An antibody Fv against a putative pre-16S rRNA nuclease

The target is a putative pre-16S rRNA nuclease from Chloroflexota.

Target sequence: MRILAIDPGQRRIGIAVSDPGGKVAFPLTVIDHCSKEEDALRIIALAEENGAELIIIGQALGIDQQPTLQSRRSLNLARAIRARTNIPVVLVDEFGTTQTALTIRKKMGVKIKKITHNLDALAAVVLLQSYIENILSLNHE

Starting Fv, with heavy and light chains each numbered sequentially: VH: QVQLVQSGAEVKKPGASVKVSCKAFGYTFTSYTMHWVRQAPGQGLEWVGWIIPIFGATRYAQKFQGRVTMTRDTSISTAYMELSRLRSDDTAVYYCARDRGKPFSSSLGYWGQGTMVTVSS VL: DIQMTQSPSSVSASVGDRVTIACQASQSISDLLNWYQQRPGKAPQLLIYKAPSLQSGVPSRFSGSGSGTDFTLTINSLQPEDFATYYCQQYGRSPYTFGGGTKLEIK

Folding the sequences together gives this model.
Amino acid sequence: MRILAIDPGQRRIGIAVSDPGGKVAFPLTVIDHCSKEEDALRIIALAEENGAELIIIGQALGIDQQPTLQSRRSLNLARAIRARTNIPVVLVDEFGTTQTALTIRKKMGVKIKKITHNLDALAAVVLLQSYIENILSLNHE
Amino acid sequence: QVQLVQSGAEVKKPGASVKVSCKAFGYTFTSYTMHWVRQAPGQGLEWVGWIIPIFGATRYAQKFQGRVTMTRDTSISTAYMELSRLRSDDTAVYYCARDRGKPFSSSLGYWGQGTMVTVSS
Amino acid sequence: DIQMTQSPSSVSASVGDRVTIACQASQSISDLLNWYQQRPGKAPQLLIYKAPSLQSGVPSRFSGSGSGTDFTLTINSLQPEDFATYYCQQYGRSPYTFGGGTKLEIK
């Protein structure tokens, strides 16, 4: 399955997509934030165009997993997407970053600078790849 | 060693609901997507949907949207499929099937034994 | 939805024969195609994934090929246990539709 990852910033939204096996994350694009409704329609169009079957949205929860202003914006975006599509949307806690995620950021940052001009897409790649790598490490076949 | 064990056969009347269970053994239940596939007697295979146990996220084929609900209980490594407003053409064997590989493959490497659901008046 | 057209619907063959089964997608699915074997009264079993890739434990007499819209399953040197129904399935886009099946019967 293909997975679309959304890293919502204040001005820009970074977007990444996985391969069909959900193993490797790639930068897709960056969109300018408009309204939650317009952003939702753009994100849904990107998901449909790329055959994504799951949308992951990063959120930054506060102390003791309490809502922050940024986590409320992520939740509102998730609600706007859910209202307009049957594609499932999952919120992912960005404060769960591990040493593996930090290593991915360093590796992907160097590699992606050669082929992409926008670091906001890199943030979405790190979010998606960190989550993929965490799942891959749970059990070996 | 991977094993999926489904609940027993069911006979239902039109308009009723059925809930089929699928208990997973020999692997980490939350690491793999679970699919549901049905087969009417003498017919081919039909994909119903999937559930991602770690999230509880689901996706259904459009023809089942609004009638099917997939759930799981991670504490007992069990997936469920509930189909409501049953009709005679819902008579089928219902299979659970796990992805062959993680994290999100869509090749169904391991199958339950199937659950016959018969809908008759 | 992506329709999968499978042909033939049935084939009669002898042990030792080479059998080829075709599967056509209504739109490109790249190489995202599975093949399954279903013996009478049993659950399906995965034979092939991602068009040519053999599932673990599948005999090398099974092979898959194709990309885009046209795919084939080939069984070299047919064995008695190979008499079953074979299904293709696309996984390029949900819903993950199956072909209608090909019943392989002993001649």

All structures and effects on binding described here come from computation, not from experiment.

1. Relative to the starting template, heavy Phe55Thr/heavy Lys102Arg/light Leu32Ala is predicted to strongly disfavor complex formation. In the template, heavy Phe55 in CDR-H2 rests against target Val90 and Tyr131, and light Leu32 in CDR-L1 against target Pro20. Heavy Lys102 in CDR-H3 lies along target Leu136 and Asn139, hydrogen-bonding to the Leu136 backbone. The candidate cannot be placed reliably on the target, so its contacts are unknown. Shrinking two hydrophobic side chains at once may remove too much packing, but no single mutation can be blamed.

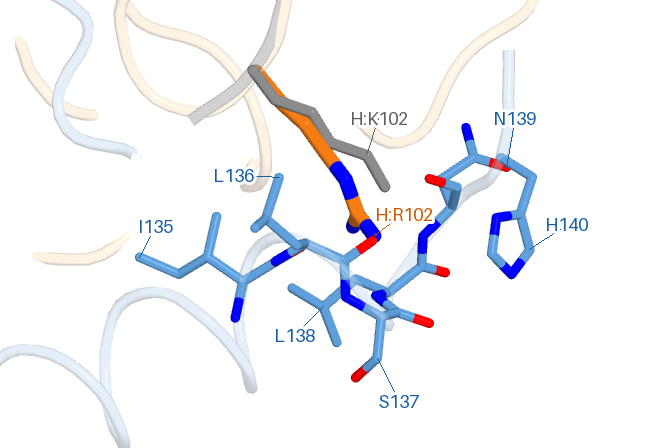
Heavy Lys102Arg is laid onto the template's pose near target Leu136 and Asn139, with the old side chain gray, the new one orange and target residues blue. Each close-up shows one of several predicted models, with close polar atoms joined by dashes; a bond that most other predictions lack is treated as absent in the text.

2. Following heavy Arg100Asn/Lys102Asp/Ser105Gln, all in CDR-H3, the complex shows essentially unchanged predicted binding. Reversing the charge at heavy 102 exchanges the contacts with target Leu136 and Asn139 for a salt bridge to target Lys23. Heavy 100 has no lasting contact before or after, and heavy Gln105 only grazes target Met1 and Gly21. Meanwhile, light Arg93 and Ser94 lose their contacts with target Glu48 and Glu53, respectively. Gains and losses may cancel, and the template is retained.

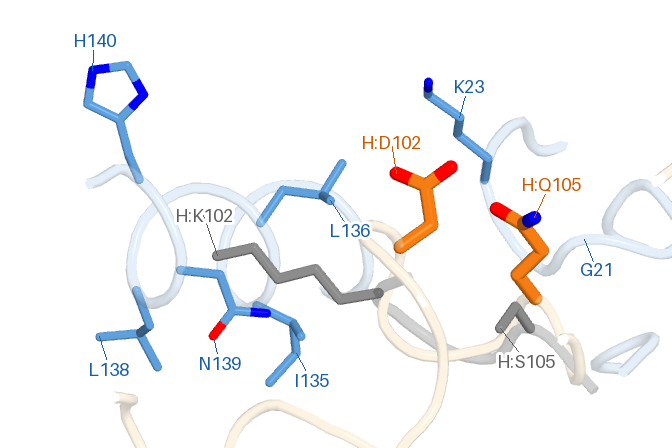
Heavy Lys102Asp/Ser105Gln is shown with target Gly21, Lys23, Leu136 and Asn139.

3. The heavy Thr58Ala candidate is expected to bind about as well as the template. Threonine and alanine alike only brush target Pro88 from this CDR-H2 position, so the hydroxyl probably contributes little. Heavy Arg59 gains packing against target Pro88, and heavy Gln65 in the framework against target Asn86, without evident benefit. The mutation is not adopted here.

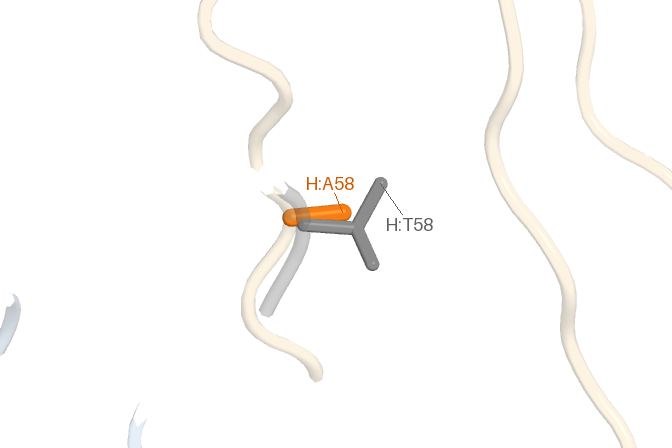
Heavy Thr58Ala is shown, with no target residue near enough to be drawn.

4. Consider light Ser94Arg. Relative to the template, the predicted affinity is sharply lowered. The serine, in CDR-L3, sits against target Glu53, whereas the arginine candidate yields no dependable model of the complex. A positive charge beside a glutamate looks attractive, but heavy Trp50, heavy Arg59 and light Tyr96 already surround that residue. There may simply be no room for a long side chain, and serine stays.

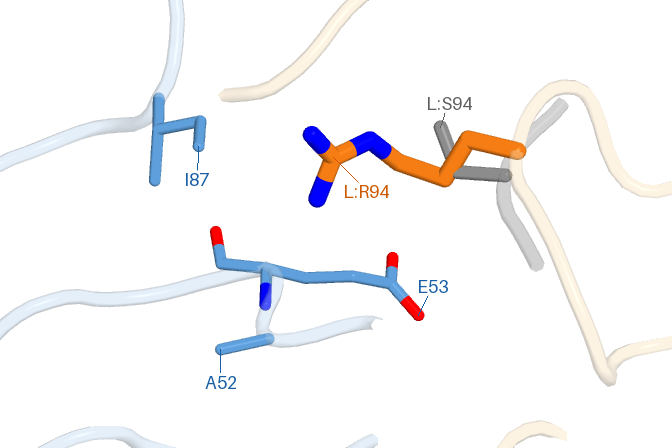
Light Ser94Arg is laid onto the template's pose beside target Ala52, Glu53 and Ile87.

5. Relative to the template, heavy Ser105Asp seems in the model to favor complex formation. This CDR-H3 residue makes only glancing contact with target Gly21 before and after, so the contacts do not explain the gain. Longer-range attraction to basic target residues such as Arg2 or Lys23 is one possibility. The candidate becomes the template.

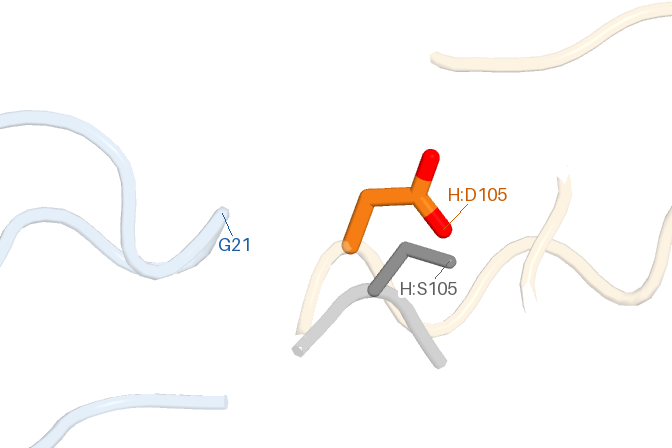
Heavy Ser105Asp is shown beside target Gly21.

6. Following heavy Ser31Gly/Ile54His/Thr58Ala, the complex shows improved predicted binding. In CDR-H2, heavy Ile54 scarcely reaches target Tyr131, whereas histidine settles against target Ile135. In CDR-H1, heavy Gly31 maintains a hydrogen bond to target Asn139 through its backbone, while nearby heavy Thr28 newly packs against target Leu138 and hydrogen-bonds to its backbone. Heavy Ala58 remains peripheral, and heavy Arg59 gains a hydrogen bond to the backbone of target Ala52. A closer fit along the target helix bearing Ile135 and Leu138 plausibly helps, although no mutation can be credited alone. All three are carried forward.

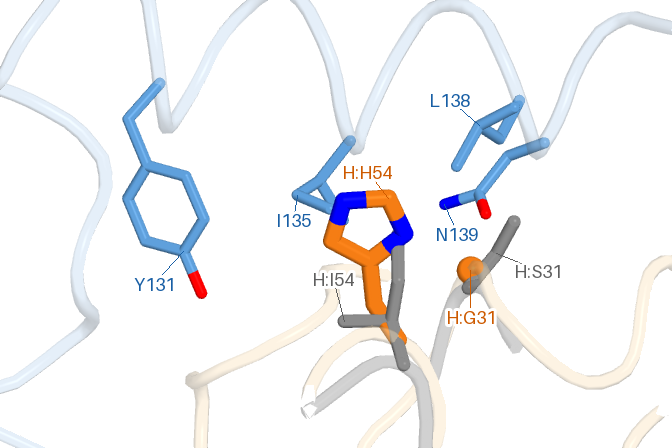
Heavy Ser31Gly/Ile54His is shown with target Tyr131, Ile135, Leu138 and Asn139.

7. The light Arg93Trp candidate is predicted to bind about as well as the new template. Arginine at this CDR-L3 position hydrogen-bonds to the backbone of target Glu48, while tryptophan instead lies against target Arg2 and Gly51. A polar contact appears to be traded for packing of similar worth, and the template keeps arginine.

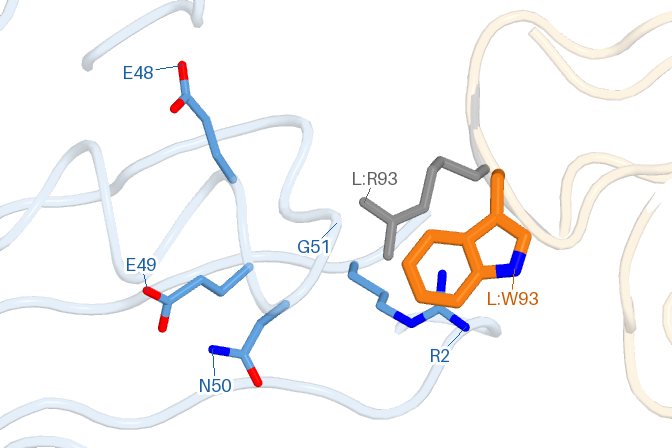
Light Arg93Trp is shown with target Arg2 and the stretch from Glu48 to Gly51.

8. Consider heavy His54Asp. The computed affinity falls below that of the template. Histidine leans on target Ile135, but aspartate finds no stable partner. A short, charged side chain is costly to strip of water and offers little to a nonpolar helix face, which probably accounts for the loss. Histidine is retained.

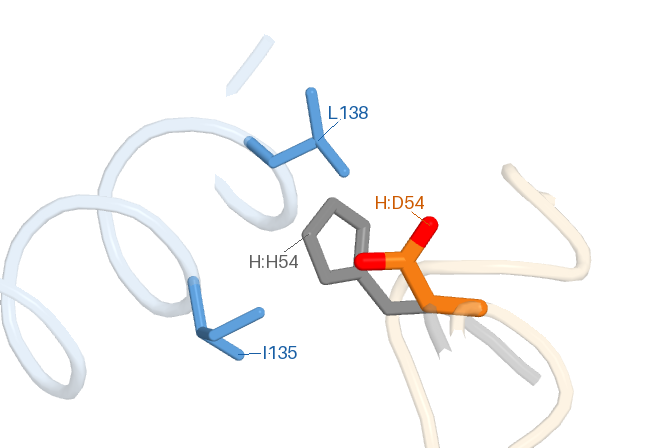
Heavy His54Asp is shown with target Ile135 and Leu138.

9. Relative to the template, heavy Phe55Tyr/heavy Arg59Tyr/light Tyr96Lys is predicted to disfavor complex formation. Heavy Tyr55 keeps target Val90 and Tyr131 but loses Val92, which phenylalanine reaches in the current template. Heavy Tyr59 adds packing against target Ile87 while giving up arginine's hydrogen bond to the target Ala52 backbone. In CDR-L3, light Lys96 forms a salt bridge with target Glu53 in place of tyrosine's hydrogen bond and packing. Elsewhere, heavy His54 gains contact with target Leu138, and heavy Phe104 with target Ile135. A partly buried charge pair may not repay the loss of an aromatic ring, but the three effects cannot be separated. None of the mutations is kept.

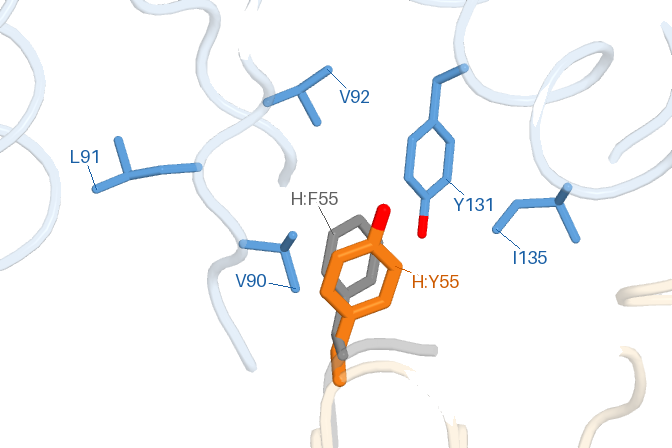
Heavy Phe55Tyr is shown with target Val90, Val92, Tyr131 and Ile135.

10. Following heavy Trp50Phe, the modelled complex shows much the same binding. This CDR-H2 tryptophan touches target Met1, Glu53 and Pro88 and donates a hydrogen bond to Glu53. Phenylalanine still meets Met1 and Glu53 but loses Pro88 and the hydrogen bond. Heavy Arg59 switches from packing against that glutamate to a salt bridge with it, and heavy Thr33 and Ile52 pick up target Met1 and Leu54, respectively. Heavy Pro103 releases target Leu136, and light Ser94 releases target Glu53. The rearrangement seems to compensate for the smaller ring without improving on it, so tryptophan stays.

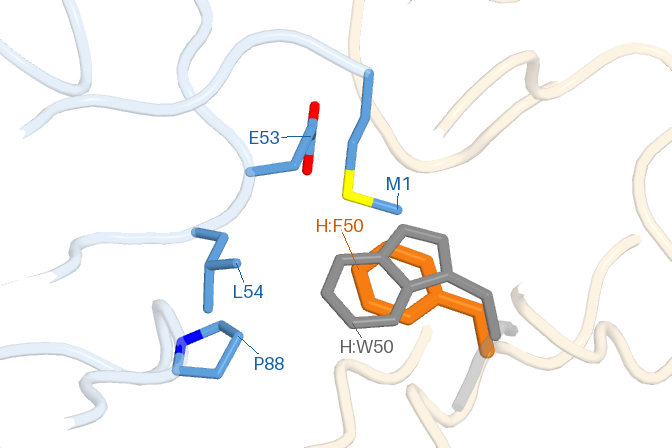
Heavy Trp50Phe is shown with target Met1, Glu53, Leu54 and Pro88.

11. The heavy Phe55Thr candidate is expected to bind about as well as the template. Phenylalanine spans target Val90, Val92 and Tyr131, whereas threonine touches only Val90, and heavy Arg59 loses its hydrogen bond to target Ala52. The ring thus appears to contribute less than its contacts suggest. This mutation alone is unlikely to explain the large loss in candidate 1, although the template has since changed. Threonine is not adopted.

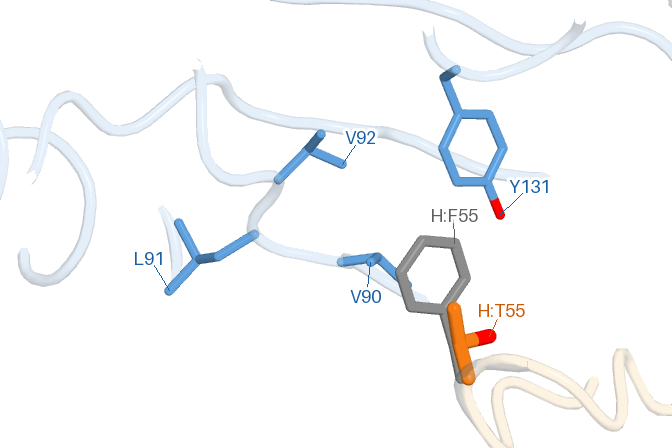
Heavy Phe55Thr is shown with target Val90, Leu91, Val92 and Tyr131.

12. Consider heavy Phe55Arg. Relative to the template, the predicted affinity is greatly lowered. No trustworthy bound arrangement emerges, so the arginine's contacts cannot be described. The patch formed by target Val90, Val92 and Tyr131 is largely nonpolar and probably accommodates a long, charged side chain poorly. The template is unchanged.

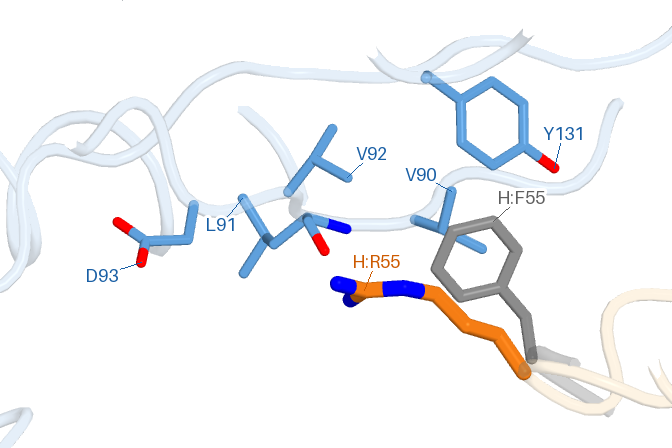
Heavy Phe55Arg is laid onto the template's pose near target Val90, Val92, Asp93 and Tyr131.

13. Relative to the template, heavy Phe55Ser is computed to favor complex formation. Like threonine, serine retains only the contact with target Val90. The gains lie elsewhere: heavy Tyr32 hydrogen-bonds to target Asn139, heavy Phe104 packs against target Ile135, and heavy Ser106 hydrogen-bonds to the backbone of target Met1. Hydrogen bonds from heavy Arg59 to target Ala52 and from light Ser94 to target Glu53 are lost. A very small side chain may let the Fv settle in a way that neither phenylalanine nor branched threonine permits. This candidate becomes the template.

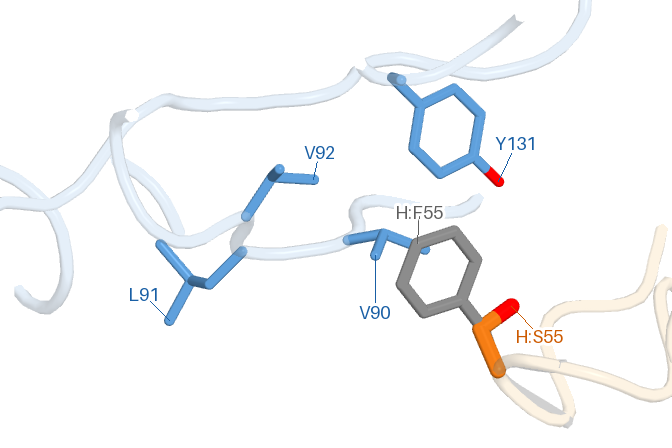
Heavy Phe55Ser is shown with target Val90, Leu91, Val92 and Tyr131.

14. Following heavy Phe104Leu, the complex shows impaired predicted binding. Either residue at this CDR-H3 position forms a backbone-to-backbone hydrogen bond with target Met1 and packs against Met1 and Ile3. Leucine, however, touches target Gly22 instead of Tyr131 and Ile135. Heavy His54 also loses target Ile135, and heavy Ser106 its bond to target Met1. The aromatic ring seems to bridge the target's N-terminal residues and the helix in a way that leucine cannot, and phenylalanine is retained.

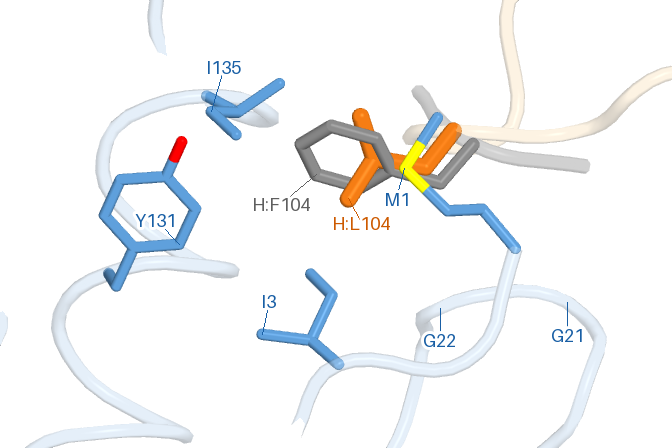
Heavy Phe104Leu is shown with target Met1, Ile3, Gly22, Tyr131 and Ile135.

The best design overall is candidate 13, which carries heavy Ser31Gly/Ile54His/Phe55Ser/Thr58Ala/Ser105Asp and an unchanged light chain. Its interface is modelled with confidence, and it is predicted to bind far better than the starting Fv.

Final sequence: VH: QVQLVQSGAEVKKPGASVKVSCKAFGYTFTGYTMHWVRQAPGQGLEWVGWIIPHSGAARYAQKFQGRVTMTRDTSISTAYMELSRLRSDDTAVYYCARDRGKPFDSSLGYWGQGTMVTVSS VL: DIQMTQSPSSVSASVGDRVTIACQASQSISDLLNWYQQRPGKAPQLLIYKAPSLQSGVPSRFSGSGSGTDFTLTINSLQPEDFATYYCQQYGRSPYTFGGGTKLEIK

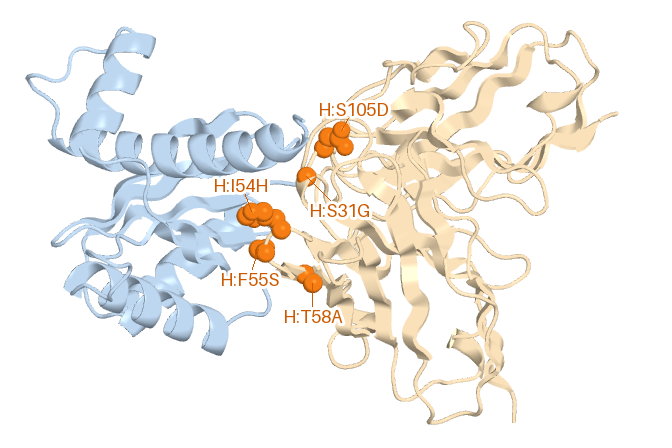
The whole final complex is shown with the target pale blue, the binder pale orange and the side chains that differ from the start as orange spheres.

The predictions favor a binder that grips the target's N-terminus and the nearby helix together. An aromatic ring at heavy 104 spans target Met1, Ile3, Tyr131 and Ile135, while heavy His54, Thr28, Tyr32 and Pro103 line the helix from Ile135 to Asn139. Around target Glu53, the favored arrangement has tryptophan or phenylalanine at heavy 50, a small serine at light 94 and a hydrogen-bonding tyrosine at light 96, though the last is varied only in combination. Serine is preferred at heavy 55 and aspartate at heavy 105, despite their sparse direct contacts, and light 93 accepts arginine or tryptophan.

The predictions argue against arginine at heavy 55 or light 94, aspartate at heavy 54 and leucine at heavy 104. More broadly, they favor keeping charge away from the target's nonpolar patches and judging a side chain by how the whole interface fits around it.